Client: The target is the sporulation protein YabP from Oscillospiraceae, possibly one domain of it: MEEEKRHFITMENREKLTITEVEDVESFDEEKVVVYTSMGTMTVIGSEFRIHKLNVEDGQLVIEGEIDEIKYSQTRETSNQGGFFSRLFQ

The starting nanobody, numbered sequentially along its chain, is: QVQLVESGGGLVQAGGSLRLSCAASGITVSDAIMAWYRQDPGKQRALVARILIFGGTKYDDSVKGRFTISRDNAKNTVHLQMNSLKPEDTAVYYCNAFSLRTLRDYWGQGTQVTVSS

Structure prediction before any mutation:
């Protein structure tokens, strides 16, 4: 019995960002975070960033600060997220 | 107080191997992006290898397949295994830690690697 893993992001009050299926953290500073995820490289722009929680075993990263921009780059190479981004618009 | 202490440098013949070690205190290597940089005279430090929090590694193209970065969380150390050394690898090598807790870079004092023909 195998649970399907899904990449989610959840943002609360533009102050707390939860990211799942994190594969690694490329860089982290107070204004910019670059994270590898199962769905591509994710860049978060803002201010006063700090790590609230980092769980390597679960692939979870929680960032606190002020979130201004969330951007994916270098689309997933063979990703088949159903051909649409429905989970990000729910 | 954070301190990074490199060791394992020295003089070696081309084709030989060296293993650099970086002992950390005041910082936990598992909470940091760890890296090795090199510095040539008159140049800025250049990335040689780094290991990320989840274990992902990246290498400068000139050392791929010859060098291996690794982390030992139990000993709080980081290593650079340098195989098939070339005279071009001659430089001062520095251990670098970027702490995710403090968001600061920390540097060791450097260790000289000299590869003779």

Consultant: The structures and outcomes I describe come from a structural model, so they are plausible predictions that remain unverified.

Client: The first mutant has R50G, L52F and L100E. In the binder's CDR2, R50 forms a salt bridge with target E26, and L52 lies against target D24 and E26. In CDR3, L100 touches target F28 and I51. Is predicted binding better, or not?

Consultant: Not. It's far worse, and the model finds no reliable way to dock it. Removing a salt bridge and putting a charge against hydrophobic side chains are both plausible causes. The starting design remains the incumbent, the best so far.

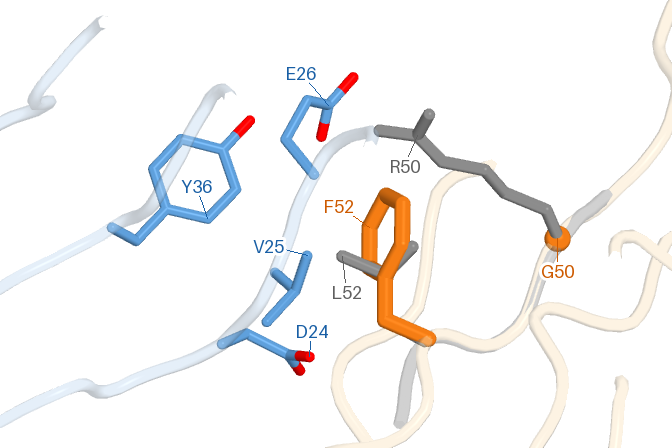
L52F and R50G overlaid on the earlier pose near target D24 and E26, with old side chains gray, new ones orange and target residues blue. Here and below, any dashes link polar atoms that lie close in one sampled model; only those that persist from model to model count as bonds in the text.

Client: Binder F54, in CDR2, rests on target V22, E23, D24, L54 and V56, with a backbone hydrogen bond to D24. Binder R101, in CDR3, has no lasting contact. Gain, loss or no change from F54M and R101F?

Consultant: A predicted gain, so this becomes the incumbent. M54 keeps those contacts except target L54, while F101 reaches target I51. Adding hydrophobic contact there may help, though the mutations aren't tested separately.

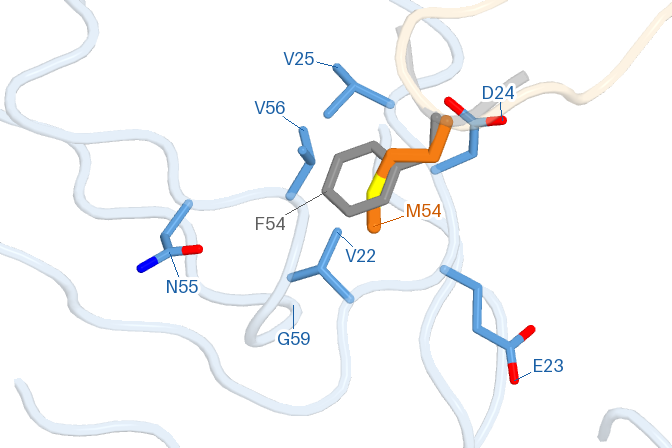
F54M beside target V22, E23, D24 and V56.

Client: Binder I33, in CDR1, grazes target V25 and E26. L52 touches target D24 and E26, and G56 makes a backbone hydrogen bond to D24. Could you tell me how binding shifts, if at all, with I33P, L52I and G56T?

Consultant: It shifts far downward in the prediction, with no dependable pose. Proline restricts the backbone and isoleucine branches close to it, so either might distort the binding loops. The incumbent stays.

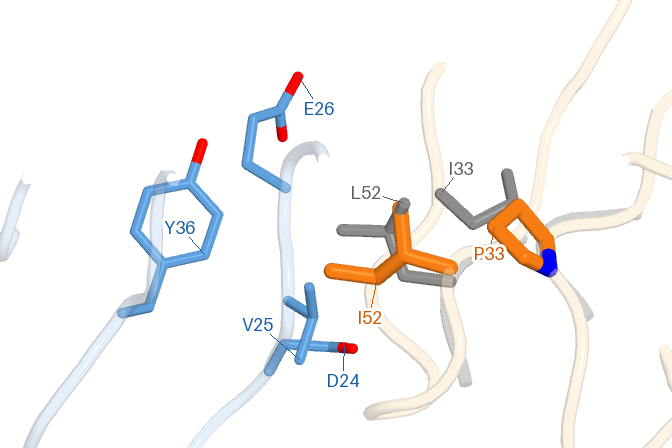
L52I and I33P overlaid on the earlier pose near target D24, V25 and E26.

Client: Binder I53 and G55 both make backbone hydrogen bonds to target D24, and I53 also lies against target V25 and L54. Is binding better after I53N and G55H, or not?

Consultant: Not. It's predicted to be far worse, again without a trustworthy complex. Asparagine is a polar replacement in a hydrophobic spot, and the loop may need glycine's backbone freedom at 55.

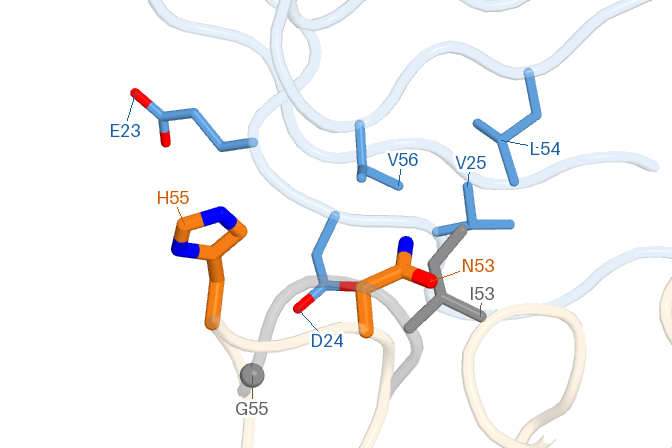
I53N and G55H overlaid on the earlier pose near target D24, V25 and L54.

Client: In the incumbent, L52 touches target D24 and E26, and L100 sits on target V25 and I51. Gain, loss or no change from L52M and L100K?

Consultant: A large predicted loss, and the binding position is uncertain. Lysine's charge probably suits that hydrophobic patch poorly, although methionine could share the blame.

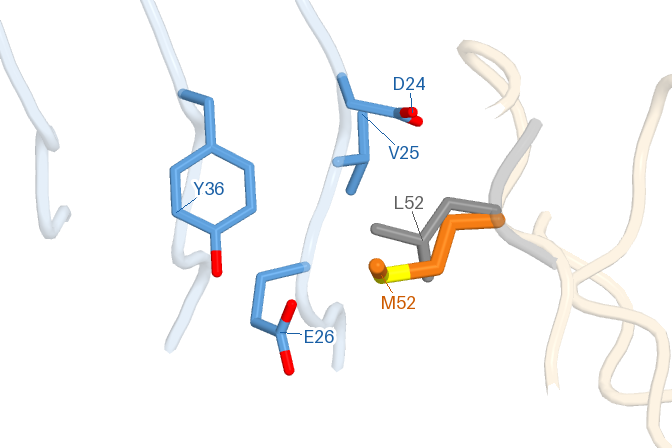
L52M overlaid on the earlier pose near target D24 and E26.

Client: How does binding shift, if at all, with L52Y and F101L? Binder L52 contacts target D24 and E26, and F101 contacts target I51.

Consultant: Computed binding shifts far downward. Y52 keeps its neighbours and adds a hydrogen bond to target E26, but binder R50 loses its salt bridge to that glutamate. L101 no longer holds I51, and binder L103 leaves target D29. The added hydrogen bond seems a poor exchange.

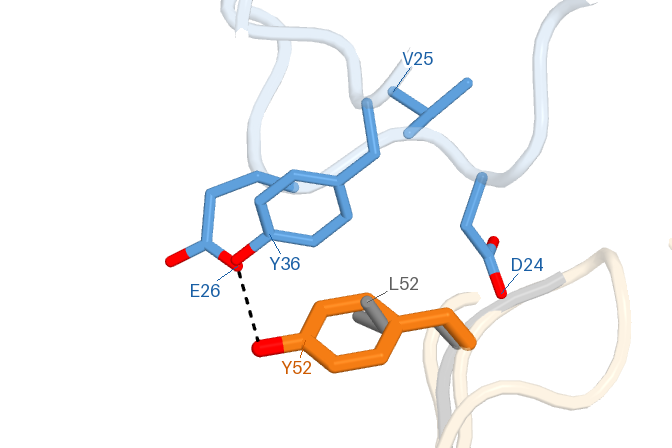
L52Y beside target D24 and E26.

Client: Binder G55 bonds to target D24 through the backbone, and L100 covers target V25 and I51. Is binding better after G55A and L100A, or not?

Consultant: Not. The prediction is far worse, with no credible docking. Alanine is probably too short to cover the patch at 100, while even a methyl group at 55 might strain the loop.

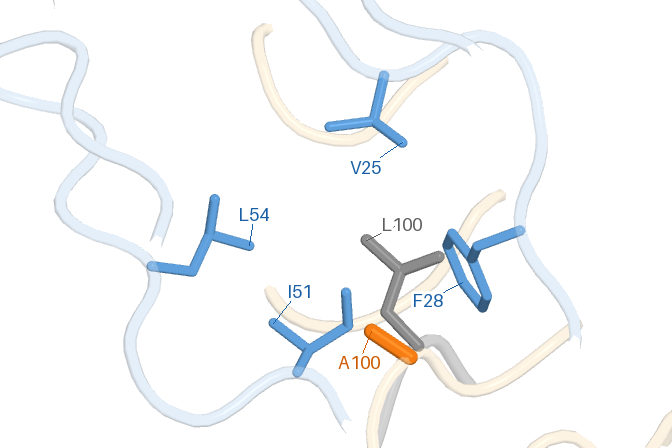
L100A near target V25, F28 and I51.

Client: Binder I53 touches target V25 and L54, and both I53 and G56 make backbone hydrogen bonds to target D24. Gain, loss or no change from I53V and G56T?

Consultant: Gain, by the model, giving a new incumbent. V53 keeps isoleucine's contacts. T56 keeps the backbone bond, nestles against D24 and adds another hydrogen bond to it. Binder L52 leaves target E26, but binder R50 now bonds to the E26 backbone, and binder K58 gains a salt bridge to E26 and a hydrogen bond to target Y36.

This richer polar network may explain the gain. It also suggests that G56T alone doesn't account for the earlier poor result alongside I33P and L52I.

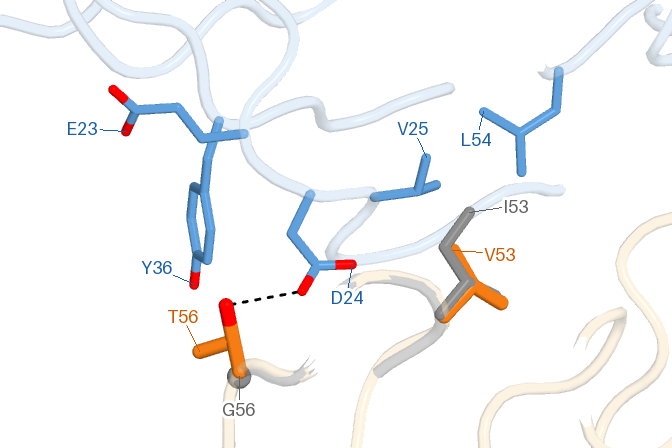
I53V and G56T beside target D24, V25 and L54.

Client: Binder A32 has no regular contact, M54 sits on target V22, E23, D24 and V56, and K58 engages target E26 and Y36. How does binding shift, if at all, with A32H, M54L and K58E?

Consultant: It doesn't shift appreciably in the prediction, so the incumbent stays. H32 remains free, and L54 reproduces methionine's contacts. E58 still bonds to Y36 but puts a negative charge near E26. Binder V53 and F98 also lose contact with target V25 and F28, respectively. The contacts don't explain why this costs so little, but the salt bridge from 58 appears dispensable.

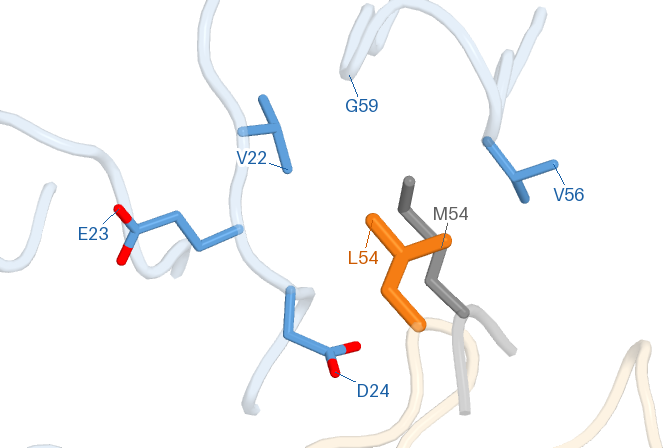
M54L beside target V22, E23, D24 and V56.

Client: Binder G55 and T56 hydrogen-bond to target D24, while L100 now spans target V25, F28 and I51. Is binding better after G55N, T56K and L100V, or not?

Consultant: Not. It's predicted to be worse. The backbone bonds survive and K56 reaches target Y36, but threonine's extra bond to D24 goes. The shorter V100 touches only I51. Either loss could matter, as could replacing glycine.

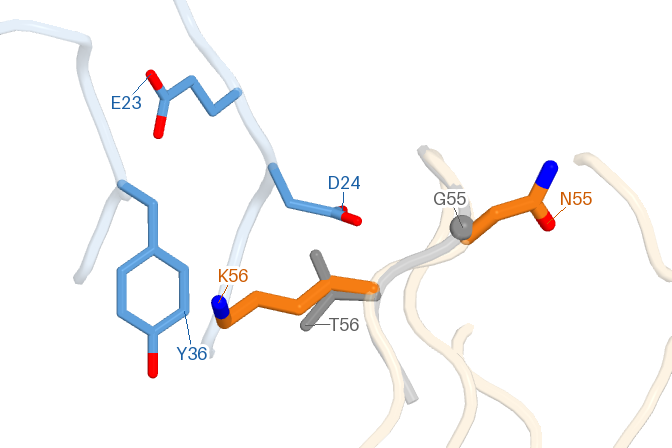
T56K and G55N near target D24 and Y36.

Client: Binder I33 brushes target V25, E26 and S27, and L52 rests on target D24. Gain, loss or no change from I33S and L52F?

Consultant: A modelled loss. S33 makes no lasting contact. F52 extends onto target E26, while binder R50 and K58 lose their salt bridges to it and R50 loses its bond to the backbone. As with tyrosine, a ring at 52 may crowd out the glutamate's partners.

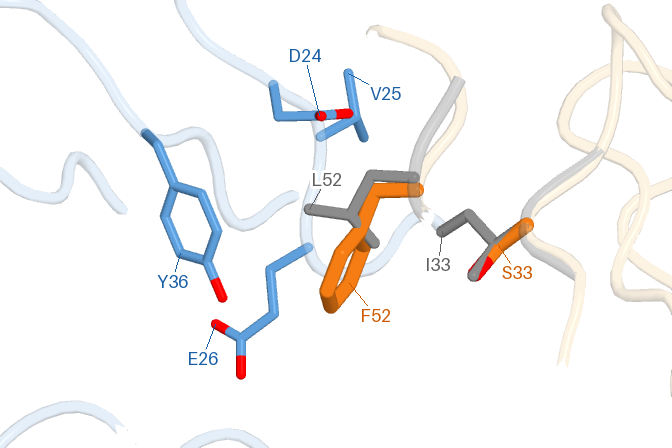
L52F and I33S near target D24 and E26, with the old binder overlaid on the new pose.

Client: Binder R50 holds target E26, and L52 touches target D24. In CDR3, L103 lies across target F28, D29, E30 and the target's own R50. How does binding shift, if at all, with R50Y, L52F and L103G?

Consultant: It shifts far downward in the model, and the binder repositions. Y50 meets target F84, F52 spreads onto target E26 and Y36, and G103 loses its hold. Binder L47 and F98 reach target F85 and R87, but F98 leaves target F28 and the salt bridges to E26 disappear. The new contacts apparently can't replace the old anchors.

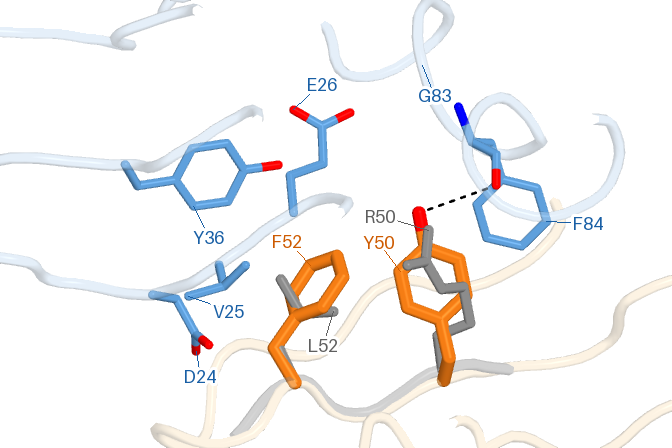
L52F and R50Y near target E26, Y36 and F84, with the old binder overlaid on the new pose.

Client: Binder T56 hydrogen-bonds to target D24, and L103 covers target F28, D29, E30 and R50. Is binding better after T56R and L103N, or not?

Consultant: Not. It's computed to be far worse. R56 gains a salt bridge to target E23 and, along with binder L52, touches target Y36, but it gives up threonine's extra bond to D24. N103 only skims target F28, E30 and F49. Losing leucine's nonpolar coverage may outweigh the new charge pair.

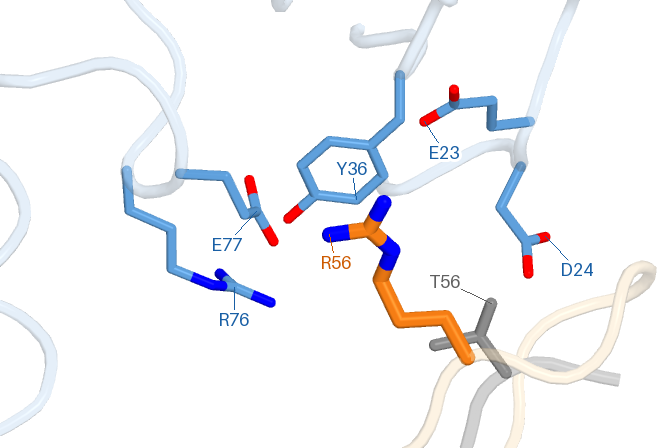
T56R beside target E23, D24 and Y36.

Client: Binder K58 pairs with target E26 and bonds to target Y36. In CDR3, F98 lies on target F28, and S99 has no stable contact. Gain, loss or no change from K58H, F98Y and S99D?

Consultant: A predicted gain, with a shifted pose, and this becomes the incumbent. H58 keeps the Y36 hydrogen bond without the salt bridge, and D99 stays free. Y98 still lies on F28, adds a hydrogen bond to its backbone and touches target R87. Tyrosine's hydroxyl is a plausible contributor, but no mutant isolates it.

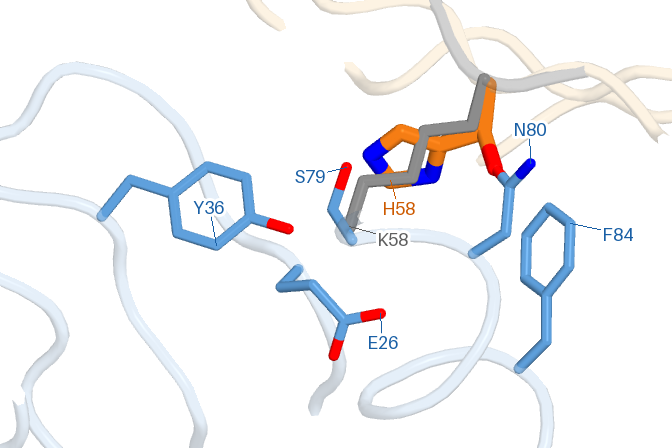
K58H near target E26 and Y36, with the old binder overlaid on the new pose.

Client: Binder G55 bonds to target D24, Y98 engages target F28 and R87, and L103 covers target F28, D29 and R50. How does binding shift, if at all, with G55P, Y98L and L103S?

Consultant: Predicted binding shifts far downward, and the pose moves. P55 loses the bond to D24, consistent with proline lacking a backbone NH. L98 and S103 make only glancing contacts around F28, and binder V53 leaves target V25. Both loops seem to loosen.

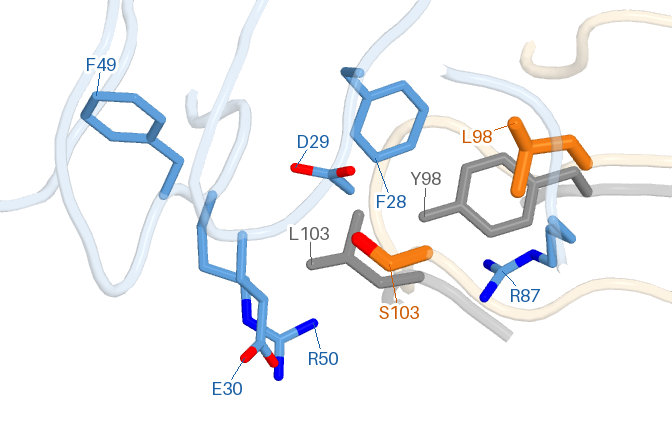
L103S and Y98L near target F28, D29 and R87.

Client: Binder D31, in CDR1, has no persistent contact. M54 touches target V22, E23, D24 and V56, and L100 touches target V25 and I51. Is binding better after D31E, M54F and L100I, or not?

Consultant: Not better; essentially unchanged in the prediction, so the incumbent stays. E31 remains free, and binder F54 and F101 both reach target L54. I100 keeps I51 and trades V25 for target F28, while binder V53 also leaves V25. These hydrophobic exchanges seem to balance. Since restoring F54 is tolerated here, R101F may be the more useful half of that earlier pair.

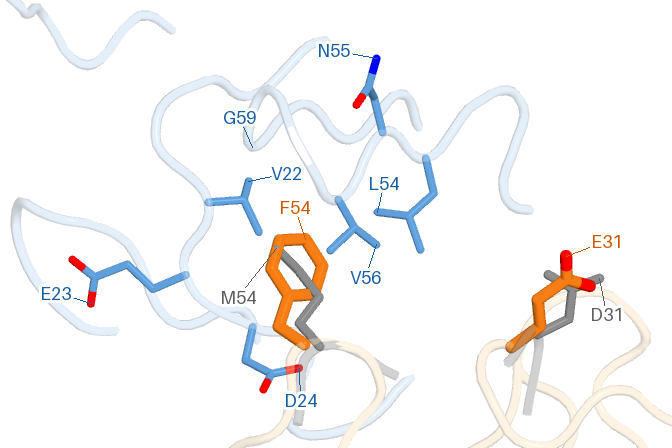
M54F and D31E, shown with target V22, D24, L54 and V56.

Client: Binder H58 hydrogen-bonds to target Y36, and F101 rests on target I51. Gain, loss or no change from H58E and F101Y?

Consultant: No real change is predicted, and neither mutation is kept. E58 preserves the hydrogen bond and Y101 the I51 contact. That suggests 58 can be any of several polar residues, and either ring can serve at 101.

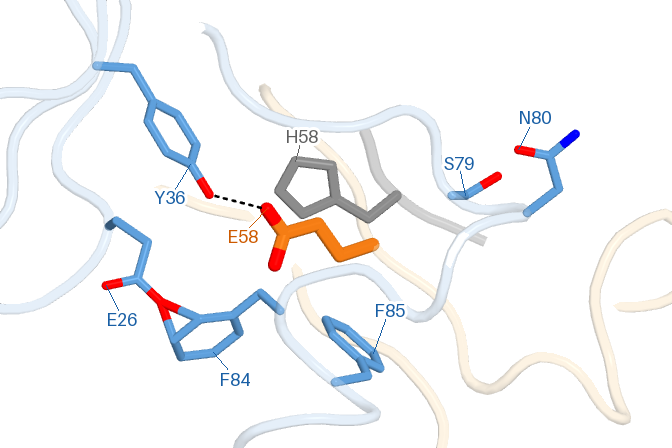
H58E near target E26 and Y36.

Client: Binder L52 touches target D24, L100 touches target V25 and I51, and F101 also touches I51. How does binding shift, if at all, with L52M, L100F and F101I?

Consultant: It shifts far downward in the model. M52 adds target E26 and Y36, and F100 adds target F28, but I101 leaves I51 and merely brushes target R50. Like leucine, isoleucine seems unable to stand in for the ring at 101. The added bulk elsewhere may also fit badly.

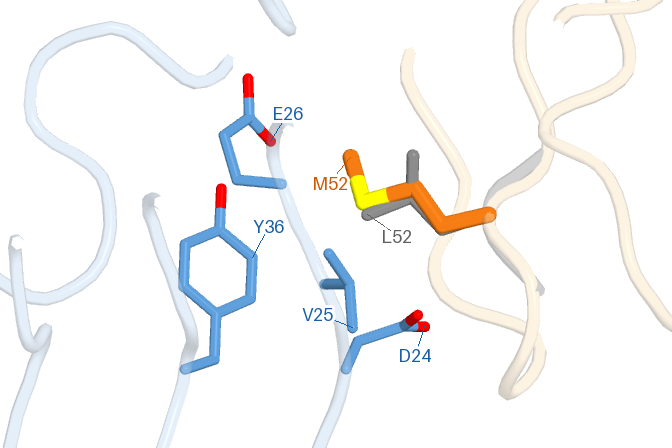
L52M beside target D24, E26 and Y36.

Client: Binder L100 sits on target V25 and I51, and L103 on target F28, D29 and R50. Is binding better after L100Y and L103S, or not?

Consultant: Not. It's predicted to be far worse, with an altered pose. Y100 touches target F28, I51 and L54, and binder V53 also reaches L54. S103 only grazes target D29 and E30. Every mutant replacing L103 fares badly, which points to that leucine, though it never changes alone.

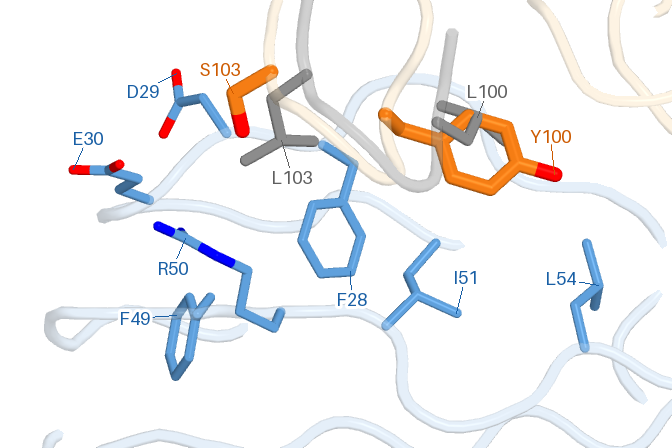
L100Y and L103S near target F28, D29, E30 and I51.

Client: Which design is best overall?

Consultant: The incumbent, carrying I53V, F54M, G56T, K58H, F98Y, S99D and R101F. It is predicted to bind far better than the start, with a confidently modelled interface: QVQLVESGGGLVQAGGSLRLSCAASGITVSDAIMAWYRQDPGKQRALVARILVMGTTHYDDSVKGRFTISRDNAKNTVHLQMNSLKPEDTAVYYCNAYDLFTLRDYWGQGTQVTVSS

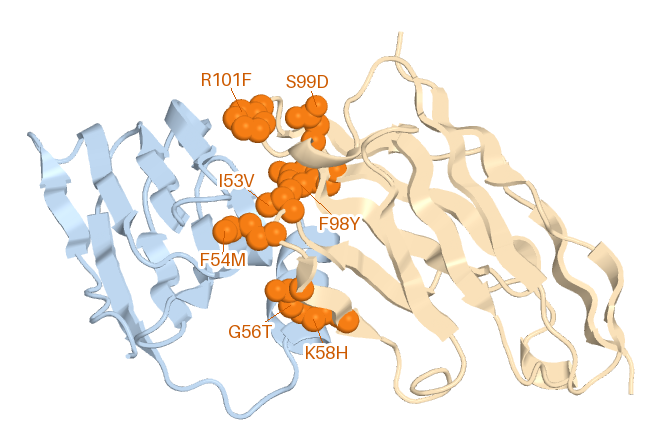
The final complex, with the target pale blue, the binder pale orange and side chains that differ from the start as orange spheres.

Client: What does this target want from a binder?

Consultant: The predictions favor a CDR2 that grips target D24 through backbone hydrogen bonds from binder positions 53 to 56. They favor valine or isoleucine at 53, a sizeable hydrophobic residue at 54, glycine at 55 and threonine at 56. Binder R50 anchors target E26, with leucine preferred beside it at 52. Position 58 tolerates different charges while bonding to target Y36.

In CDR3, they favor covering target V25, F28 and I51 with tyrosine at 98, leucine or isoleucine at 100, an aromatic ring at 101 and leucine at 103. In the final model, binder Y37, N96 and D105 also engage target R87, though no mutant tests them.

They argue against replacing binder R50, L52 or G55, putting long basic side chains at 56, using charged, small or aromatic residues at 100, and making 103 small or polar. These preferences are inferred from combined mutations, which repeatedly suggest that a new contact is worth little if an existing anchor is lost.